Client: The target is ribosome-binding factor A from Alphaproteobacteria: MAAGRWESARKYRVGRAVQEALAHVLAGDSLRDPVLREANVTVLEVRMSPDLRRADVFILPFGTDRADAPAELLEHLVRAAPYLAGAVARQARLRYAPKLHFRLDQQLDRAADVDRLLDAPSPVDAA

The starting minibinder is: DEDIEYFQVYIVISKGIYLKAEIRVDKKEARVLLRIHIEPNKKLSKKEKKRFKKAKKLVRRIARYLLRRFRSQ

Modelled complex:
């Protein structure tokens, strides 16, 4: 029994619901922002605060190699956050719309860099 | 070795289409279950099928990263 690994079943369940609802909203037709309407997004993780009033949302763009795409996506998501919070709450049937704090995932970017280095034999820096 | 972690990742592939990846990690491996959500009356185009292949590749990279992270704990 892994009871000690799950500090709050409700926090975990709400985070999962927010994550799925956000994917639904971003894939849907309700967005007016042209950047958000055309963006394809990876939602990597949603971490809820203990009081369930805040969601840290980790994202990356999907399907583009433009260097400015991550920053552009983040900027537009932040501006739309109040609207997205309401849409997510309705989709997931939450009593309160959590405040969405969007973050670019820096750790996956580092993992991609490591994968490139593992393809090139350069162990000196790893020692 | 007895610890198991579960992750969910969603990739919006196109309008009306997203991929859900459930990733189970322990010290030995990462196992991935993929589910695709397609809105009613939508058919996958050739472009969208190519995006789905790219999304599966991204999920494998994410799973590998999560496994490495779990092992370093």
């Amino acid at each position: 029994m892994a009871a000690g690994r799950w500090e709050s079943a409700r926090k975990y369940r709400v985070g999962r619901a927010v994550q799925e609802a956000l994917a639904h909203v971003l894939a849907g037709d309700s967005l007016r922002d042209p950047v958000l309407r055309e963006a394809n997004v990876t939602v990597l993780e949603v971490r809820m605060s203990p009081d369930l009033r805040r969601a840290d949302v980790f994202i990356l763009p999907f399907g583009t190699d433009r260097a400015d795409a991550p920053a552009e996506l983040l900027e537009h998501l932040v501006r739309a956050a109040p609207y997205l919070a309401g849409a997510v709450a309705r989709q997931a049937r939450l009593r309160y719309a959590p405040k969405l704090h969007f973050r670019l995932d820096q750790q996956l970017d580092r993992a991609a860099d490591v994968d490139r280095l593992l393809d090139a034999p350069s162990p000196v820096d790893a020692a | 070795d007895e610890d198991i972690e579960y992750f969910q990742v969603y990739i919006v592939i196109s309008k009306g289409i997203y991929l859900k990846a459930e990733i189970r990690v322990d010290k030995k491996e990462a196992r991935v279950l993929l589910r695709i959500h397609i809105e009613p009356n939508k058919k996958l185009s050739k472009k969208e099928k190519k995006r789905f292949k790219k999304a599966k590749k991204l999920v494998r990279r994410i799973a590998r990263y999560l496994l490495r992270r779990f092992r370093s704990q």

Where do they meet?

Consultant: The binder's first strand pairs with target Val41 and Val43, while its helix covers target Phe62 and reaches Leu108, Ala111 and Asp115. All structures and outcomes here are model predictions, plausible but untested.

Client: What about Tyr10 to Met, His37 to Arg and Lys54 to Leu? Tyr10 lies against target Gln19, Glu20 and Ala23, His37 grazes target His24, and Lys54 rests on target Phe62.

Consultant: Predicted binding is unchanged, so the starting design remains the incumbent, the best so far. Met10 and Leu54 preserve the old packing, probably because both offer enough nonpolar surface.

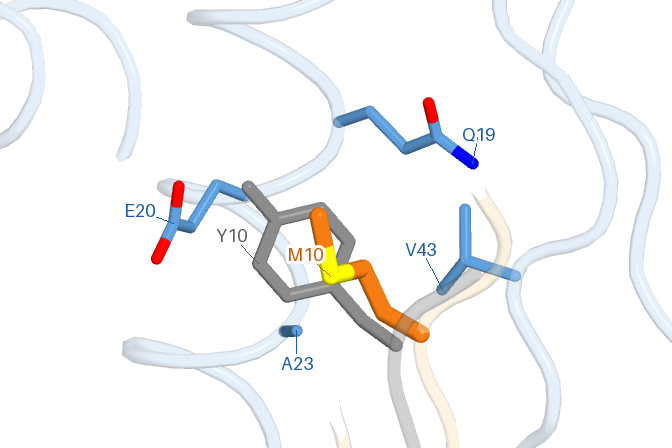
Tyr10 to Met near target Gln19, Glu20 and Ala23, with the old side chain gray, the new orange and the target blue. Each close-up shows one of several predicted models, with close polar atoms joined by dashes; the text follows the consensus of the predictions, so the two can differ.

Client: And Ala55 to Ile, where the binder's helix meets target Phe62?

Consultant: Predicted binding is sharply reduced, and no reliable complex emerges. A branched side chain probably cannot fit there.

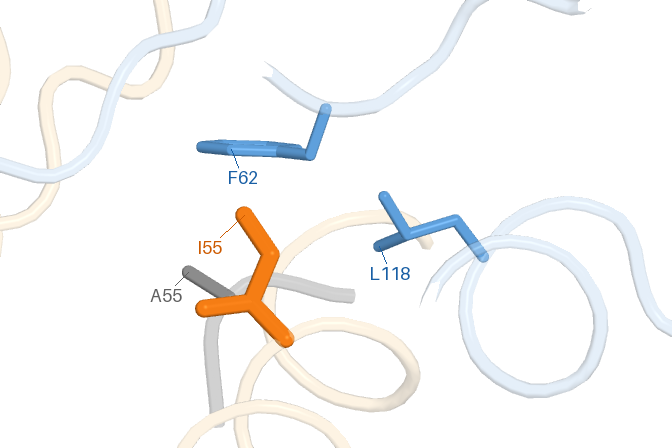
Ala55 to Ile near target Phe62 and Leu118.

Client: Lys15 to Gln? This loop residue leans on target Arg37.

Consultant: That leaves predicted binding unchanged. Gln15 touches target Asp29 instead, so the charge seems dispensable.

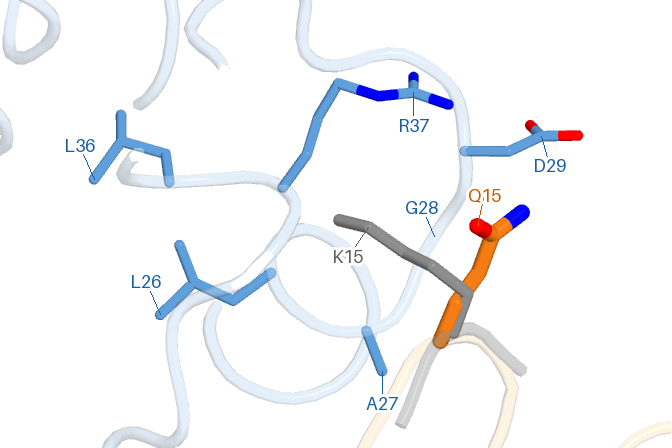
Lys15 to Gln near target Asp29 and Arg37.

Client: Take Gln8 to Ser, Ile13 to Val and Arg51 to Ile. Gln8 hydrogen-bonds to target Arg16, Ile13 brushes target Asn40 and Phe62, and Arg51 hydrogen-bonds to that Asn40.

Consultant: Predicted binding is reduced. The binder shifts and both hydrogen bonds disappear, though Ile51 reaches target Phe62. No single replacement can be blamed.

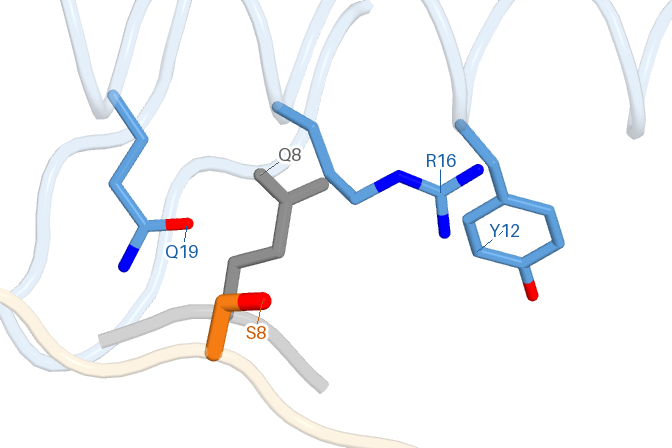
Gln8 to Ser near target Arg16 and Gln19.

Client: How about Asp3 to Glu, Ser14 to Pro and His37 to Ala? Asp3 has no lasting contact, Ser14 skims target Ala27 and Asn40, and His37 grazes target His24.

Consultant: The candidate has greatly reduced predicted binding, although Pro14 packs against target Glu38, Ala39 and Asn40. Proline may distort the strand's end, but its effect is not isolated.

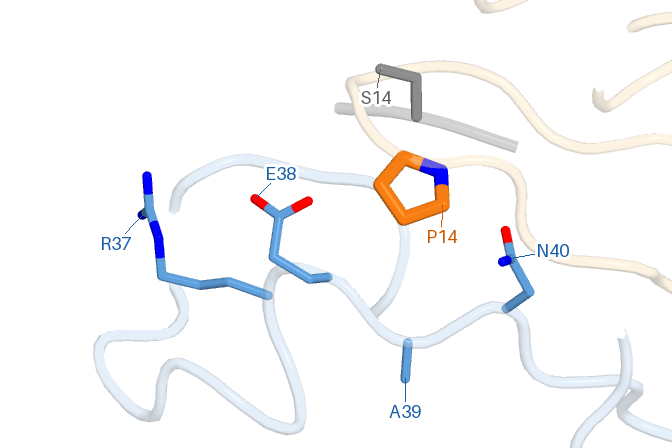
Ser14 to Pro near target Glu38, Ala39 and Asn40.

Client: Leu58 to Trp? From the helix, Leu58 touches target Phe62.

Consultant: Predicted binding is improved, and this becomes the incumbent. Trp58 spans target Leu60, Phe62, Leu108 and Ala112 and hydrogen-bonds to target Thr42. Its broad ring likely fills a hydrophobic hollow while its NH finds a polar partner.

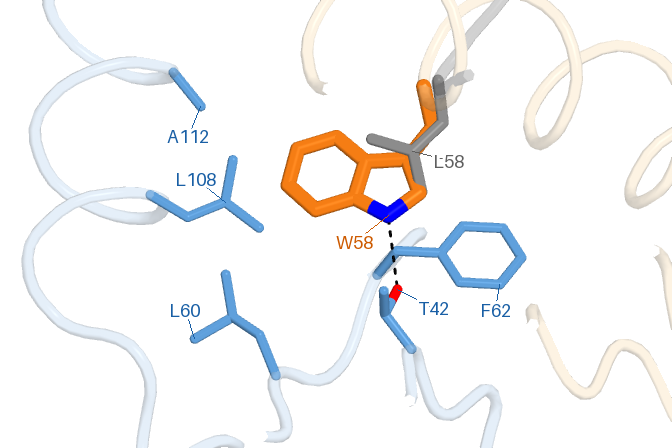
Leu58 to Trp among target Thr42, Leu60, Phe62, Leu108 and Ala112.

Client: What of Ala63 to Trp, a helix position with no stable target contact?

Consultant: Here predicted binding is reduced. Trp63 finds no partner, and binder Gln8 and Arg64 lose their links to target Arg16 and Asp115. The bulk may disturb the binder's own packing.

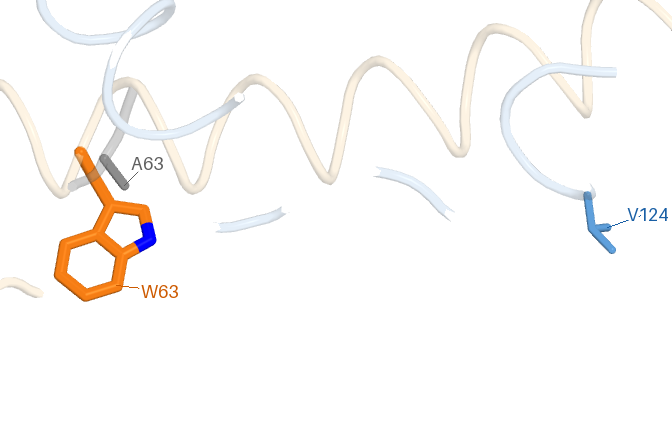
Ala63 to Trp, shown with target Val124.

Client: Consider Val9 to Arg, Arg51 to Lys and Ile62 to Val. Val9 sits on target Leu44, Arg51 now just brushes target Asn40 and Phe62, and Ile62 meets target Leu108.

Consultant: Predicted binding is heavily reduced, with no dependable placement of the binder. Burying a charge at position 9 is a plausible cause, though the other replacements may contribute.

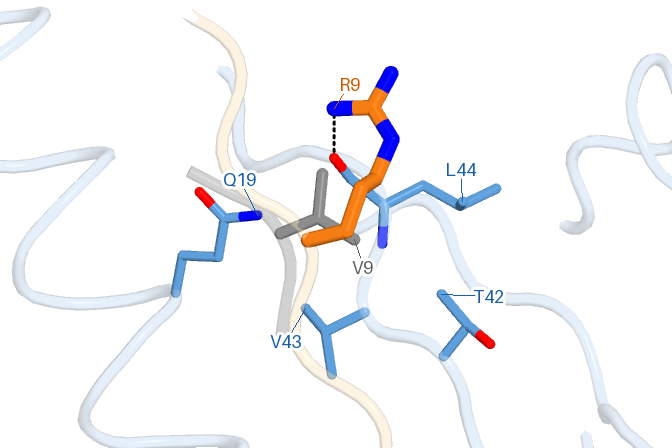
Val9 to Arg near target Thr42, Val43 and Leu44.

Client: Ile17 to Gly, Ala30 to Gln and Arg64 to Glu? Ile17 grazes target Ala27, Ala30 is off the interface, and Arg64 forms a salt bridge with target Asp115.

Consultant: Together they leave predicted binding unchanged. Glu64 gives up the bridge and skims target Ser122 and Val124, suggesting that the ion pair matters little.

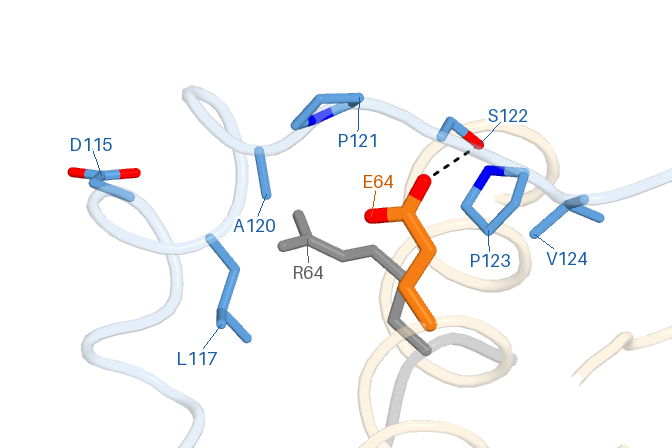
Arg64 to Glu near target Asp115, Ser122 and Val124.

Client: Ile13 to Glu? This strand residue now shares a backbone hydrogen bond with target Asn40.

Consultant: Predicted binding is steeply reduced. The bond goes, and Glu13 hardly meets target Asn40 or Phe62. A charge may unsettle the strand beside that hydrophobic ring.

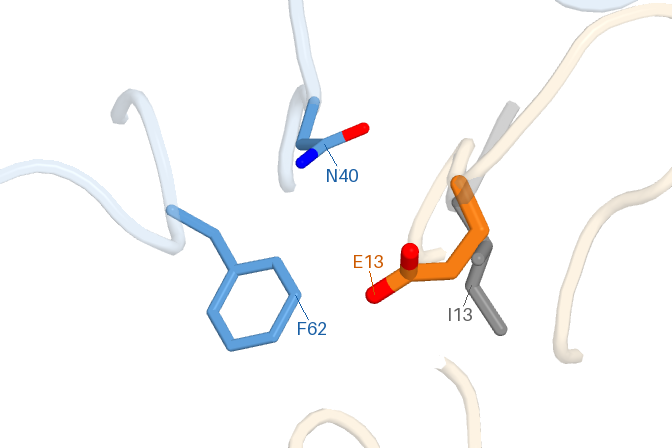
Ile13 to Glu near target Asn40 and Phe62.

Client: And Arg61 to Phe? Arg61 lies against the similarly charged target Arg116.

Consultant: Predicted binding is essentially unchanged, so the incumbent stays. Phe61 covers target Leu108, Ala111, Ala112 and Asp115, but polar links from binder Gln8 and Arg64 lapse, perhaps offsetting the packing.

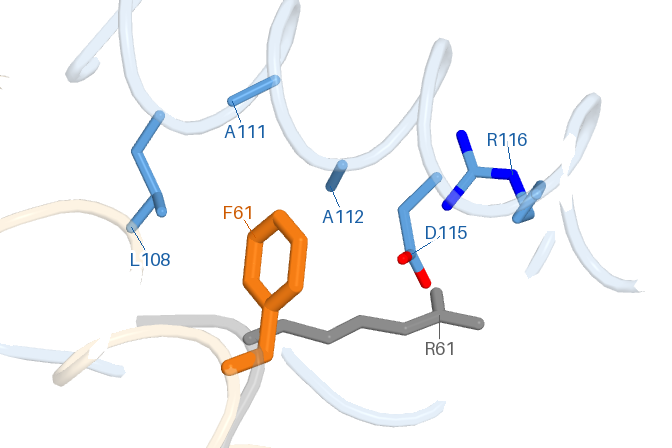
Arg61 to Phe near target Leu108, Ala111, Ala112, Asp115 and Arg116.

Client: Arg68 to Leu, where Arg68 forms a salt bridge with target Asp115?

Consultant: Again predicted binding is unchanged. Leu68 makes no lasting contact, so that bridge appears expendable, as water-exposed ones often are.

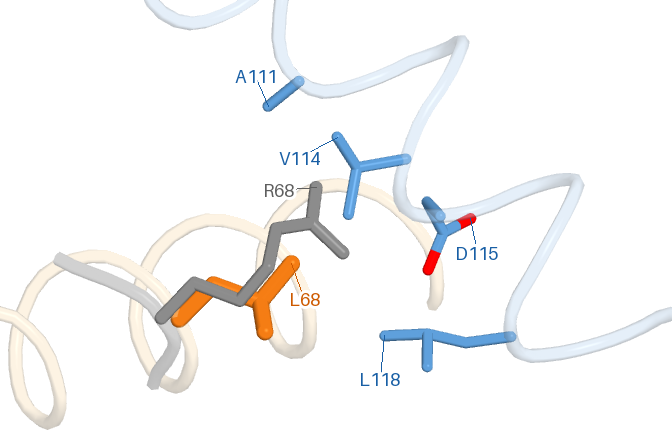
Arg68 to Leu near target Asp115 and Leu118.

Client: What about Arg64 to Glu alone, at the other bridge to target Asp115?

Consultant: Even this charge reversal leaves predicted binding unchanged. Glu64 sits near the acidic target Asp115 but hydrogen-bonds to target Ser122 and touches Val124, which may compensate.

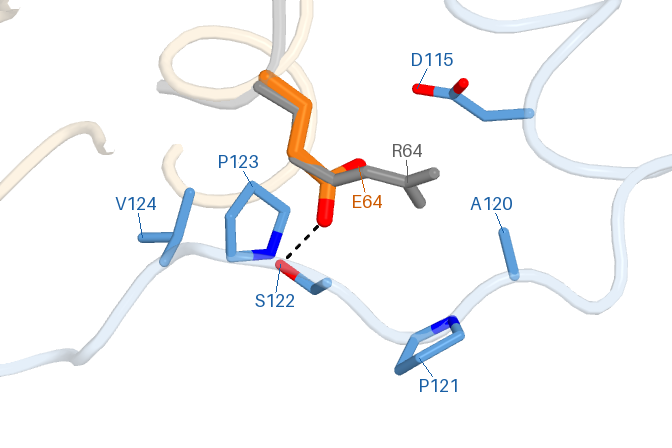
Arg64 to Glu near target Asp115, Ser122 and Val124.

Client: Suppose Ile13 to Val and Ala30 to Arg accompany Arg68 to Leu. Ile13 has its backbone bond with target Asn40, Ala30 has no partner, and Arg68 pairs with target Asp115.

Consultant: The result is reduced predicted binding. Leu68 reaches target Leu118, but Val13 loses the backbone bond. Since Leu68 alone is neutral, suspicion falls on Val13 or Arg30.

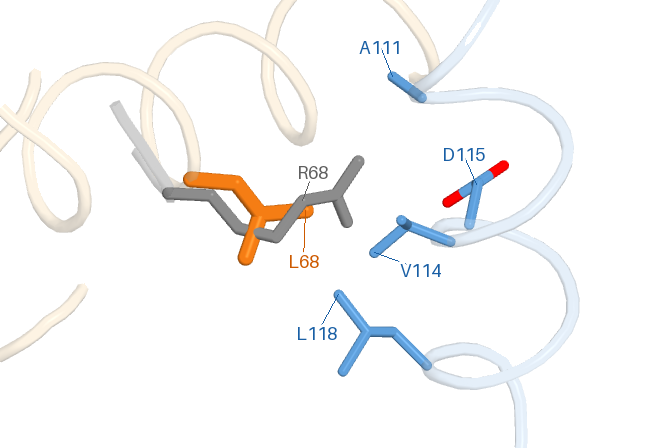
Arg68 to Leu near target Asp115 and Leu118.

Client: Tyr18 to Phe, Ala55 to Glu and Tyr65 to Arg? Tyr18 rests on target Ala23 and His24, and Ala55 on target Phe62. Tyr65 hydrogen-bonds to target Gln107 and covers Leu108 and Ala111.

Consultant: Predicted binding is drastically reduced, and the model finds no convincing arrangement. Glu55 may crowd target Phe62, as isoleucine seems to, but losing Tyr65 could also matter.

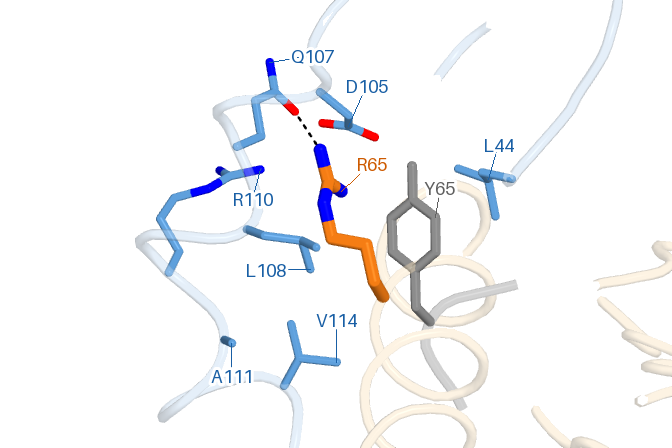
Tyr65 to Arg near target Gln107, Leu108 and Ala111.

Client: How do Lys15 to Ile, Ala63 to Gly and Leu67 to Asn fare? Lys15 now forms a salt bridge with target Asp29, close to Arg37. The others have no steady partners.

Consultant: They leave predicted binding unchanged. Ile15 still touches target Asp29, again suggesting that this loop needs no charge.

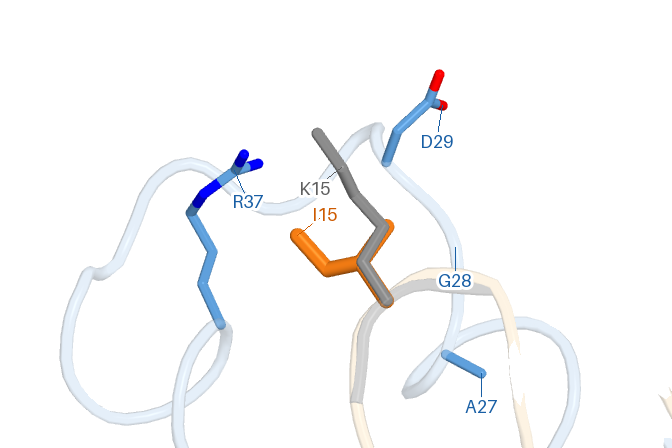
Lys15 to Ile near target Asp29 and Arg37.

Client: Phe7 to His and Ile38 to Val, with Arg61 to Phe? Phe7 brushes target Arg16, Ile38 is off the interface, and Arg61 adjoins target Arg116.

Consultant: Predicted binding is improved, making this the incumbent. Phe61 again covers target Leu108, Ala111, Ala112 and Asp115, while His7 and Val38 make no stable target contact. Phe61 alone is neutral, so the gain belongs to the combination, and the contacts do not explain it.

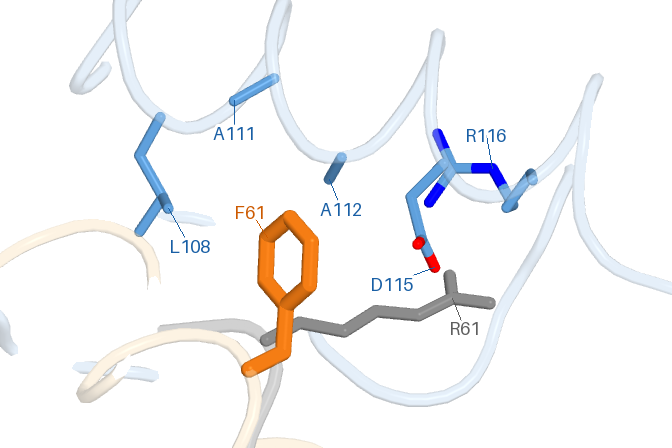
Arg61 to Phe near target Leu108, Ala111, Ala112, Asp115 and Arg116.

Client: Ile11 to Ser? On the first strand, Ile11 presses against target Phe62.

Consultant: This gives reduced predicted binding. Ser11 still touches that ring and hydrogen-bonds to target Thr42, but binder Ile13 and Tyr65 lose their bonds to target Asn40 and Gln107. A small hydroxyl probably cannot replace the hydrophobic bulk.

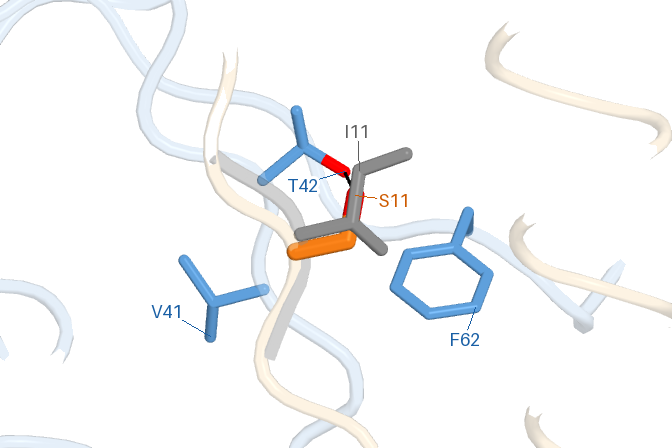
Ile11 to Ser near target Val41, Thr42 and Phe62.

Client: Which design is best overall?

Consultant: The incumbent carrying Phe7 to His, Ile38 to Val, Leu58 to Trp and Arg61 to Phe. Its interface is confidently modelled, and predicted binding is greatly improved over the start.

Its sequence is: DEDIEYHQVYIVISKGIYLKAEIRVDKKEARVLLRIHVEPNKKLSKKEKKRFKKAKKWVRFIARYLLRRFRSQ

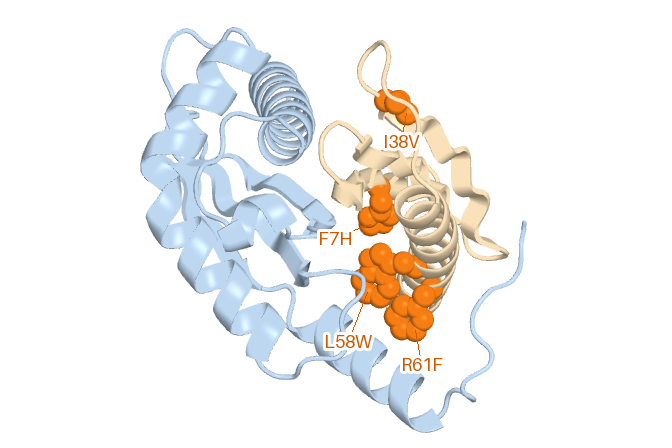
The final complex, with the target pale blue, the binder pale orange and the replaced side chains as orange spheres.

Client: So what does this target want?

Consultant: The predictions favor a binder strand paired with target Val41 and Val43, with hydrophobic side chains at binder positions 9, 11, 12 and 13. On the binder's helix, they favor a small Ala55 against target Phe62 and a large Trp58 reaching target Thr42, Leu60 and Leu108. Binder Phe61, Ile62 and Tyr65 extend the cover over target Leu108, though none is shown to help alone.

Charges at binder positions 15, 64 and 68 appear individually optional. The predictions argue against bulk at binder positions 55 and 63, serine at 11 and glutamate at 13, and less certainly against arginine at 9, valine at 13 and proline at 14.